Client: Which surface of the target does the binder cover?

Consultant: The target is a translational machinery protein from Alphaproteobacteria. Two binder helices lie across its N-terminal segment and the neighboring loops, strands and helices, a patch mixing aromatic side chains with exposed backbone.

Client: Here is the target sequence: MSGHFHAVVWIDHHEARVFHFSASEADTIVVHPKDPVRHIHHKANSIGSGHASEDQEFLQNVTNALADAGAILVTGPANEKNVLVNHIAQHAPALKAKIQGVETLGHPTDGEVLALARKFFWEDHQEPPRVS

And the starting design, a 78-residue minibinder: SLAKRLKLAIYDIFEEAWRIFKYLNKKNPNPELFKEFKREYLKYFKKINKMTDIEEIIREFLKALREFLRLFIELLSQ

Computed backbone of the complex, before any changes:
Amino acid sequence: MSGHFHAVVWIDHHEARVFHFSASEADTIVVHPKDPVRHIHHKANSIGSGHASEDQEFLQNVTNALADAGAILVTGPANEKNVLVNHIAQHAPALKAKIQGVETLGHPTDGEVLALARKFFWEDHQEPPRVS
Amino acid sequence: SLAKRLKLAIYDIFEEAWRIFKYLNKKNPNPELFKEFKREYLKYFKKINKMTDIEEIIREFLKALREFLRLFIELLSQ
Repeated sequence: MSGHFHAVVWIDHHEARVFHFSASEADTIVVHPKDPVRHIHHKANSIGSGHASEDQEFLQNVTNALADAGAILVTGPANEKNVLVNHIAQHAPALKAKIQGVETLGHPTDGEVLALARKFFWEDHQEPPRVS
Repeated sequence: SLAKRLKLAIYDIFEEAWRIFKYLNKKNPNPELFKEFKREYLKYFKKINKMTDIEEIIREFLKALREFLRLFIELLSQ
């Protein structure tokens, strides 16, 4: 687990990339759903319960990867970021309070995620003031 | 700029305070103090981040250190 205060996650249906970072350093954790387990007796008896359980496990693993952060930015291209926020609200409400924003970000490189997050947390007030 | 470089140095110090507080809190947990430390950290981070005046930045940094020290003392005294 990283010692950094800030974290950002980029999440979609296939993975979550969690970064614990400072202005100059970053540690990355990649979380996947446990194998898209399409083989295991999924037809009649497992469709709703099997997938729901694995989706919750994925979201909980992402939640655990964020747990030590003091401030969090959540990103992603579509609805999975909102699903994660709802999961955190239900299962880790103290961590929910640390989410400082939720932003749409399509299929970025790791560097693009970090650049967005660093701008979000550091750069909104790093520029000289216009009226100075 | 000088203000930007000062802020980067301040943030490094904030990160060290955070690491130490987490370590001590794991050894002798206090959830309320941990929540308060996170809140104070983010409060001062945001305030300093908005500042451009060197003197103001230094003053606010010293206030932040005083509050962090108070919270360290409370955690160690429990």

Consultant: All structures and outcomes here are computed rather than measured, with each effect taken from a comparison of predicted interfaces. Each step is judged against the working design, the best so far.

Client: What does Glu15→His + Trp18→His do in the binder's first helix?

Consultant: The pair is predicted to be severely damaging. Glu15 hydrogen-bonds to the target's His4 and Phe5 backbone, while Trp18 rests against both residues and bonds to the backbone of Gly3 and His4. The variant has no reliable placement, and the blame cannot be divided.

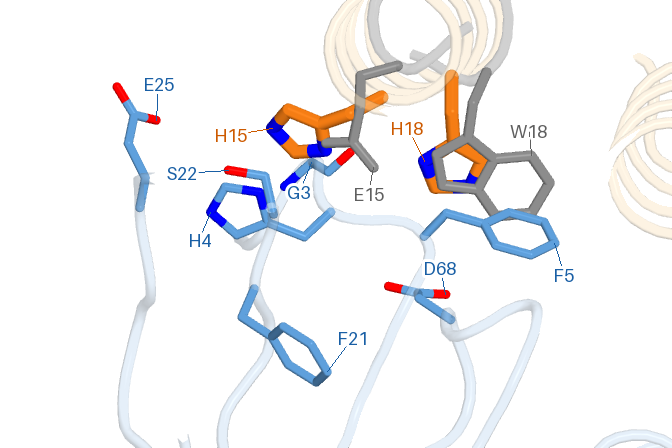
Glu15→His + Trp18→His near target Gly3, His4 and Phe5, with old side chains gray, new ones orange and target residues blue. In every panel, a dashed line is a polar contact in that particular model; the description keeps to bonds found in a majority of the models.

Client: And Phe45→Tyr, in the second helix?

Consultant: That is predicted to be damaging. Phe45 nestles among the target's His6, Phe121 and Trp122, and with tyrosine the binder's position becomes uncertain. This aromatic cluster may fit phenylalanine too closely to accept an added hydroxyl.

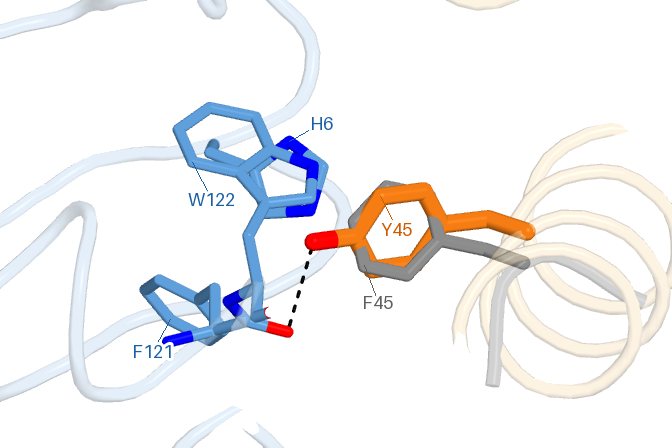
Phe45→Tyr with target His6, Phe121 and Trp122.

Client: What about Leu42→Met?

Consultant: It is predicted to be tolerated, with no real change. Leu42 touches the target's Phe5 and Ala71, and the longer, flexible methionine also reaches Gln100 and Phe121. The extra contact brings no clear gain, so the working design keeps leucine.

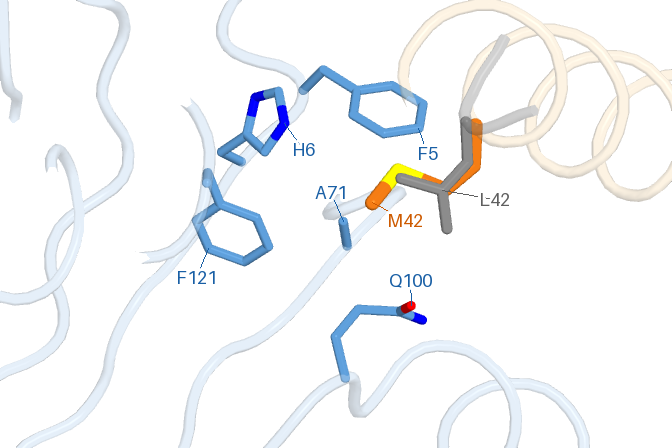
Leu42→Met beside target Phe5, Ala71, Gln100 and Phe121.

Client: How does Phe45→Leu + Thr52→Tyr fare?

Consultant: It is predicted to be very damaging, and no dependable complex emerges. Thr52, in a binder loop, has no consistent target contact. Removing the Phe45 ring from the aromatic cluster is the natural suspect, though this step cannot separate the substitutions.

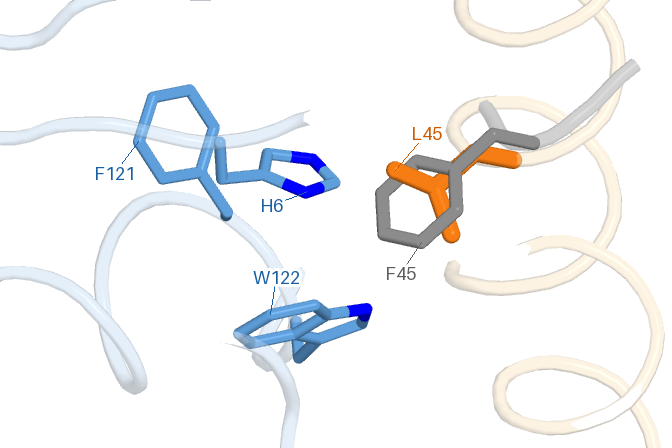
Phe45→Leu alongside target His6, Phe121 and Trp122.

Client: Suppose the binder takes Arg19→Asn + Leu42→Ser.

Consultant: The predicted effect is damaging. Arg19 only grazes the target's Gly3, whereas asparagine hydrogen-bonds to its backbone. However, Ser42 keeps target Phe5 while losing Ala71, and the binder's Lys46 loses its bond to target Gln100. A small polar residue may cover this nonpolar spot poorly, but neither substitution is isolated.

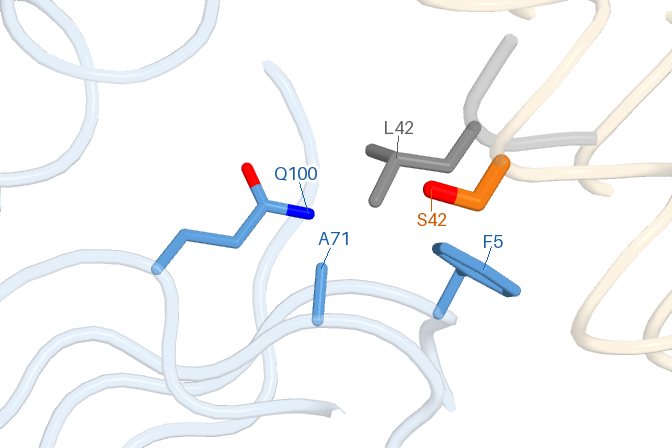
Leu42→Ser near target Phe5, Ala71 and Gln100.

Client: What happens with Glu15→Met?

Consultant: This is predicted to be severely damaging, leaving the binder without a settled position. Methionine has similar length but no carboxylate, which suggests that glutamate's hydrogen bonds to the target's His4 and Phe5 backbone matter more than filling the space.

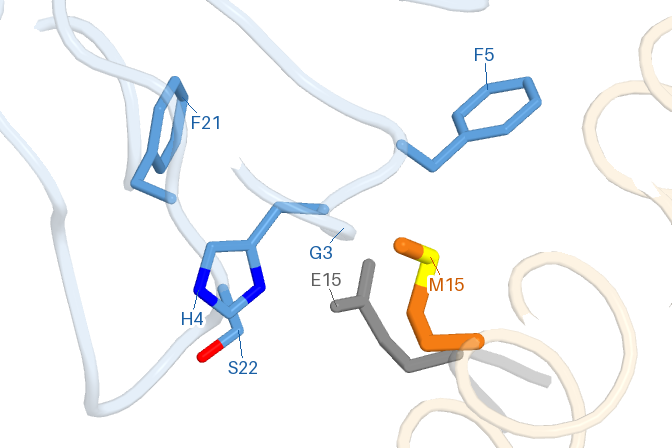
Glu15→Met laid onto the earlier design's pose, near target His4 and Phe5.

Client: And Asn49→His?

Consultant: Histidine is predicted to be damaging. Asn49, in the second helix, leans on the target's Trp122 and hydrogen-bonds to the backbone of Phe121 and Trp122. The variant cannot be placed with confidence; a ring probably fits this spot less well than a compact amide.

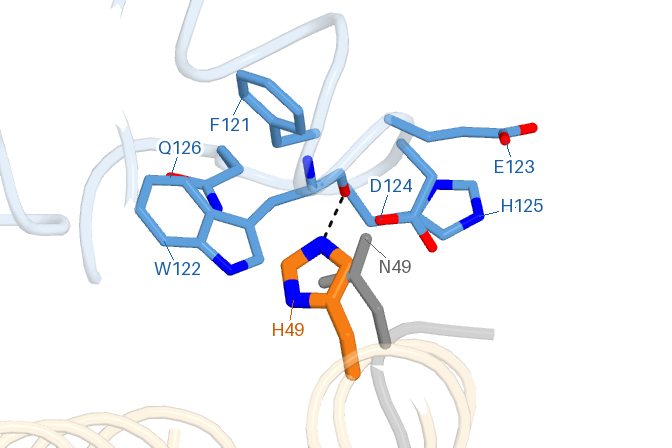
Asn49→His next to target Phe121 and Trp122.

Client: What comes of Glu15→Asn + Leu42→Met?

Consultant: Together they are predicted to be highly damaging, with no trustworthy arrangement of the chains. Since Met42 alone is tolerated, Asn15 is the likely cause. Though polar, it is shorter than glutamate and uncharged, and may not reproduce the bonds to target His4 and Phe5.

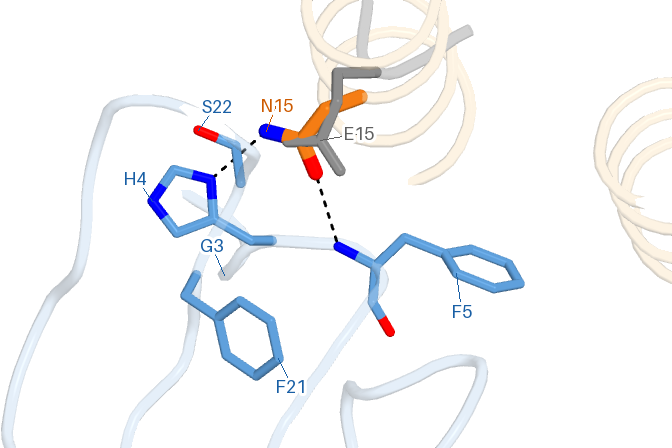
Glu15→Asn facing target Gly3, His4 and Phe5.

Client: How about Trp18→Ile?

Consultant: Isoleucine is predicted to be severely damaging, and the binding mode becomes unclear. Tryptophan offers a broad face to the target's His4 and Phe5, plus a ring NH that can bond to backbone. Isoleucine supplies neither, so hydrophobicity alone appears insufficient.

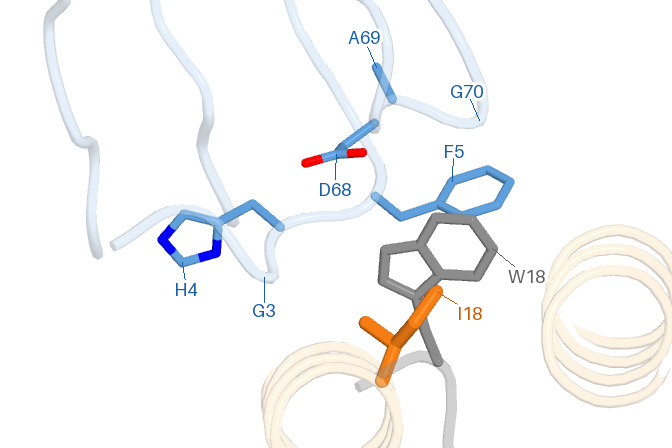
Trp18→Ile near target Gly3, His4, Phe5 and Gly70.

Client: What does Phe45→Leu do by itself?

Consultant: It is predicted to be damaging, though less so than with Thr52→Tyr, and the placement is again unreliable. Taken with the tyrosine result at 45, this suggests that the target's His6, Phe121 and Trp122 prefer a flat, wholly nonpolar ring.

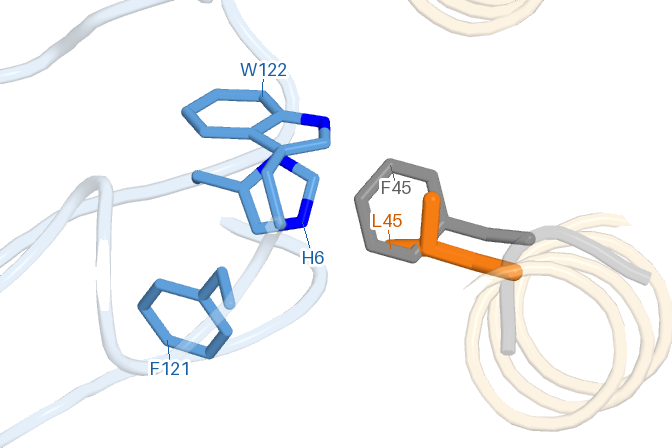
Phe45→Leu among target His6, Phe121 and Trp122.

Client: And Lys22→Arg, in the first helix?

Consultant: Arginine is predicted to be tolerated, leaving the design about level. It keeps lysine's hydrogen bond to the target's Ser2 backbone and adds a salt bridge with Asp68. The binder's Lys38 and Lys50 also pick up contacts with target Ala69 and Gln126, respectively. These additions yield no clear benefit, so Lys22 stays.

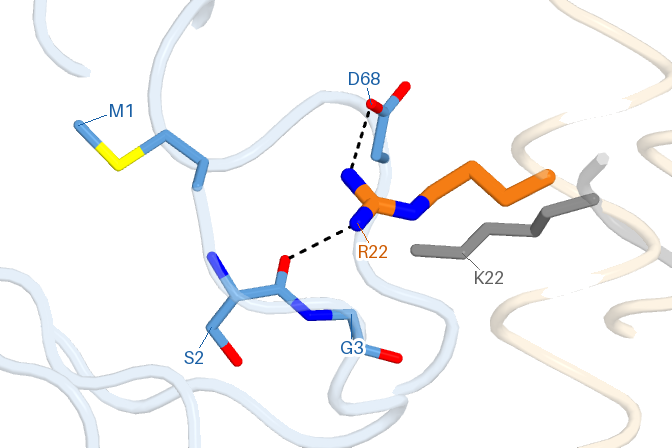
Lys22→Arg with target Ser2 and Asp68.

Client: What is the effect of Tyr41→Lys?

Consultant: It is predicted to be damaging. Tyr41, in the second helix, lies against the target's Phe5, and with lysine no convincing complex forms. A flexible, charged side chain is presumably a poorer neighbor for that phenyl ring.

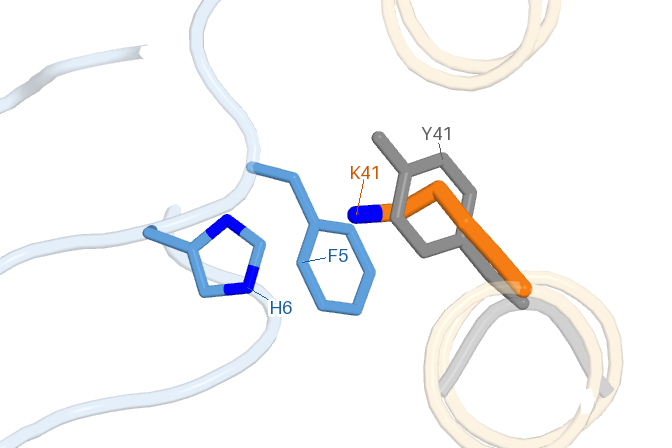
Tyr41→Lys laid onto the earlier design's pose, beside target Phe5 and His6.

Client: What about Lys38→Arg, in the same helix?

Consultant: That is predicted to be strongly advantageous, and it enters the working design. Lysine touches the target's Gly70 and Lys98; arginine keeps both, reaches Phe5 and hydrogen-bonds to the Gly70 backbone. Its flat guanidinium group plausibly suits a spot with both an aromatic ring and an available carbonyl. Elsewhere, the binder's Lys22 gains a bond to the Asp68 backbone, Trp18 gives up its Gly3 bond and some His4 contact, and Leu42 loses Ala71.

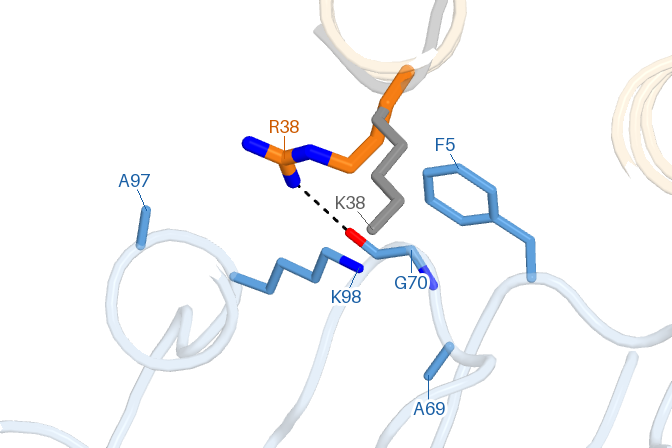
Lys38→Arg near target Phe5, Gly70 and Lys98.

Client: With Arg38 in place, what does Tyr11→Ile do?

Consultant: The prediction is that it is very damaging. Both residues touch the target's Trp122 from the first helix, so the contacts do not explain the size of the loss. Tyrosine's ring may simply cover the indole better.

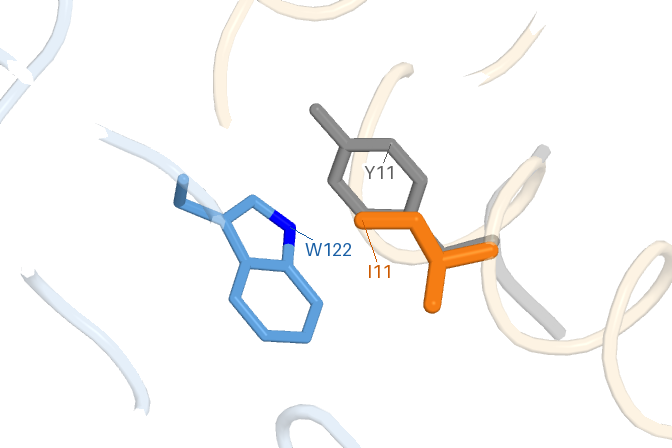
Tyr11→Ile against target Trp122.

Client: And Lys22→Gln + Leu42→Met?

Consultant: The pair is predicted to be advantageous, and both join Arg38 in the working design. Gln22 drops the bond to target Ser2 but keeps the one to the Asp68 backbone, and the binder's Lys26 gains a salt bridge with Asp68. Where leucine touches only target Phe5, Met42 also reaches Ala71 and Gln100. Methionine alone made little difference before Arg38, and glutamine is untested alone, so the credit belongs to the combination.

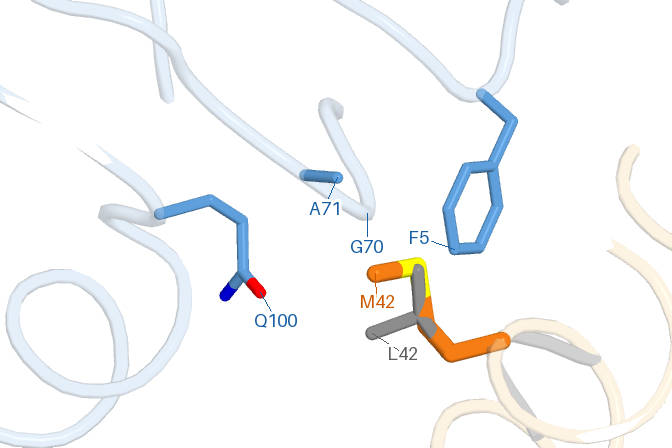
Leu42→Met with target Phe5, Ala71 and Gln100.

Client: How does Trp18→Phe + Asn49→Tyr compare?

Consultant: It is predicted to be severely damaging, with no well-defined complex. In the working design, Trp18 bonds to the target's His4 backbone and covers Phe5 and Gly70, while Asn49 bonds to the Phe121 backbone. Phenylalanine lacks the NH and tyrosine is much bulkier than asparagine, so either could contribute.

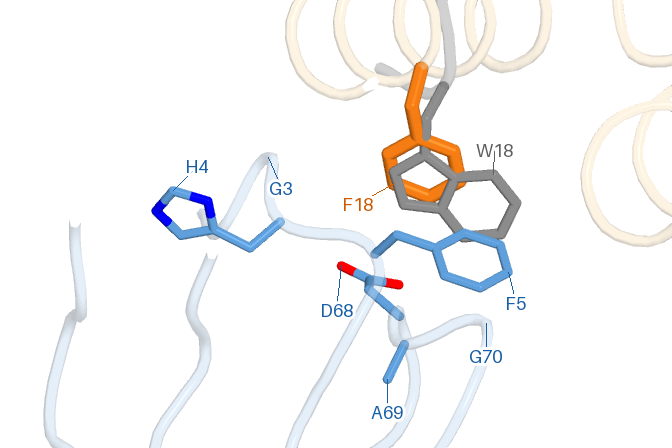
Trp18→Phe near target His4, Phe5 and Gly70.

Client: What about Tyr41→Glu + Lys50→Glu?

Consultant: These are predicted to be highly damaging. Glu41 still touches the target's Phe5, position 50 loses its faint contact with target Asp124, and the binder's Glu15 gains contact with target Ser22. Such modest shifts explain little. Charge beside Phe5 may be unfavorable, as with Lys41, and Glu50 might repel Asp124.

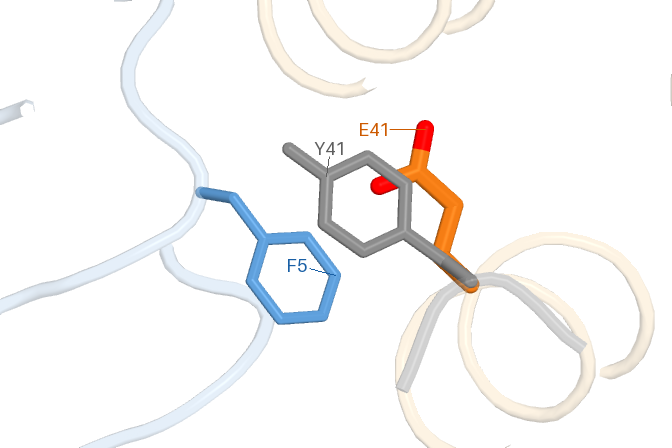
Tyr41→Glu beside target Phe5.

Client: And Glu15→Tyr + Trp18→Tyr?

Consultant: The outcome is predicted to be very damaging, and the binder's placement is doubtful. Tyrosines can hydrogen-bond, but probably not with the geometry that glutamate and tryptophan present to the target's His4 and Phe5. Their separate effects are unresolved.

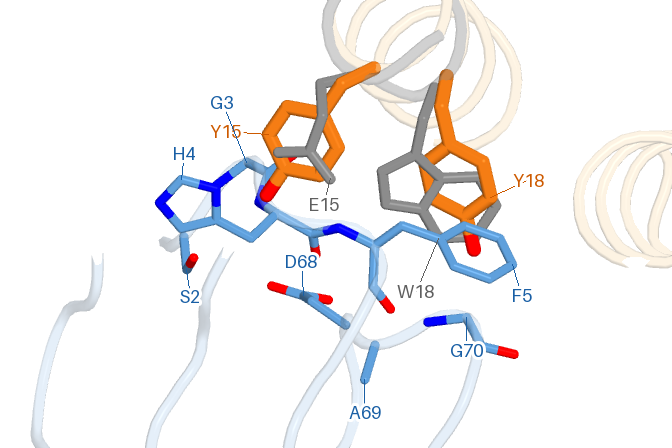
Glu15→Tyr + Trp18→Tyr laid onto the earlier design's pose, near target His4, Phe5 and Gly70.

Client: What does Leu2→Glu + Arg38→Tyr do?

Consultant: It is predicted to be severely damaging. Tyr38 retains contact with the target's Phe5, Gly70 and Lys98 but lacks the Gly70 backbone bond, a plausible cause. Binder position 2 has no regular target contact either way, although an effect on the binder's own fold remains possible.

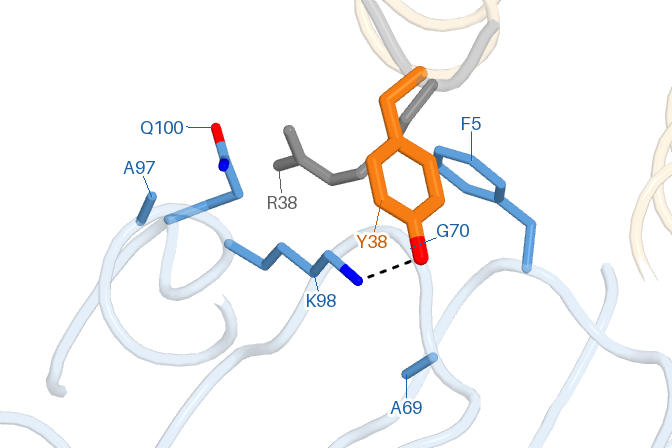
Arg38→Tyr near target Phe5, Gly70 and Lys98.

Client: Which design comes out best overall?

Consultant: The one carrying Lys22→Gln + Lys38→Arg + Leu42→Met, which is predicted to be far better than the start and has a confidently modelled interface. Its sequence is: SLAKRLKLAIYDIFEEAWRIFQYLNKKNPNPELFKEFRREYMKYFKKINKMTDIEEIIREFLKALREFLRLFIELLSQ

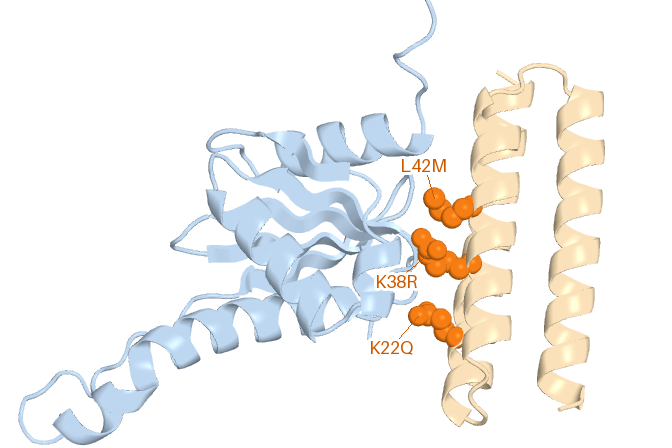
The whole final complex, with the target pale blue, the binder pale orange and side chains that differ from the start as orange spheres.

Client: So what does this target want from a binder?

Consultant: The predictions favor nonpolar cover for its aromatic residues, combined with well-placed hydrogen bonds to its backbone. Around target His4 and Phe5, that means the carboxylate of binder Glu15, the indole of Trp18 and the ring of Tyr41. Arg38 gives the clearest gain, touching Phe5 while bonding to the Gly70 backbone. At target Phe121 and Trp122, the predictions favor phenylalanine at binder position 45 and compact asparagine at 49, with Tyr11 against Trp122.

Positions 22 and 42 allow more variation, with glutamine near target Asp68 and flexible methionine near Ala71 favored together. The predictions argue against replacing Glu15 or Trp18, swapping the rings at 11, 18 or 45 for aliphatic side chains, adding a hydroxyl at 45, putting charge at 41, or placing a ring at 49. Extra contacts alone do not ensure a better predicted interface.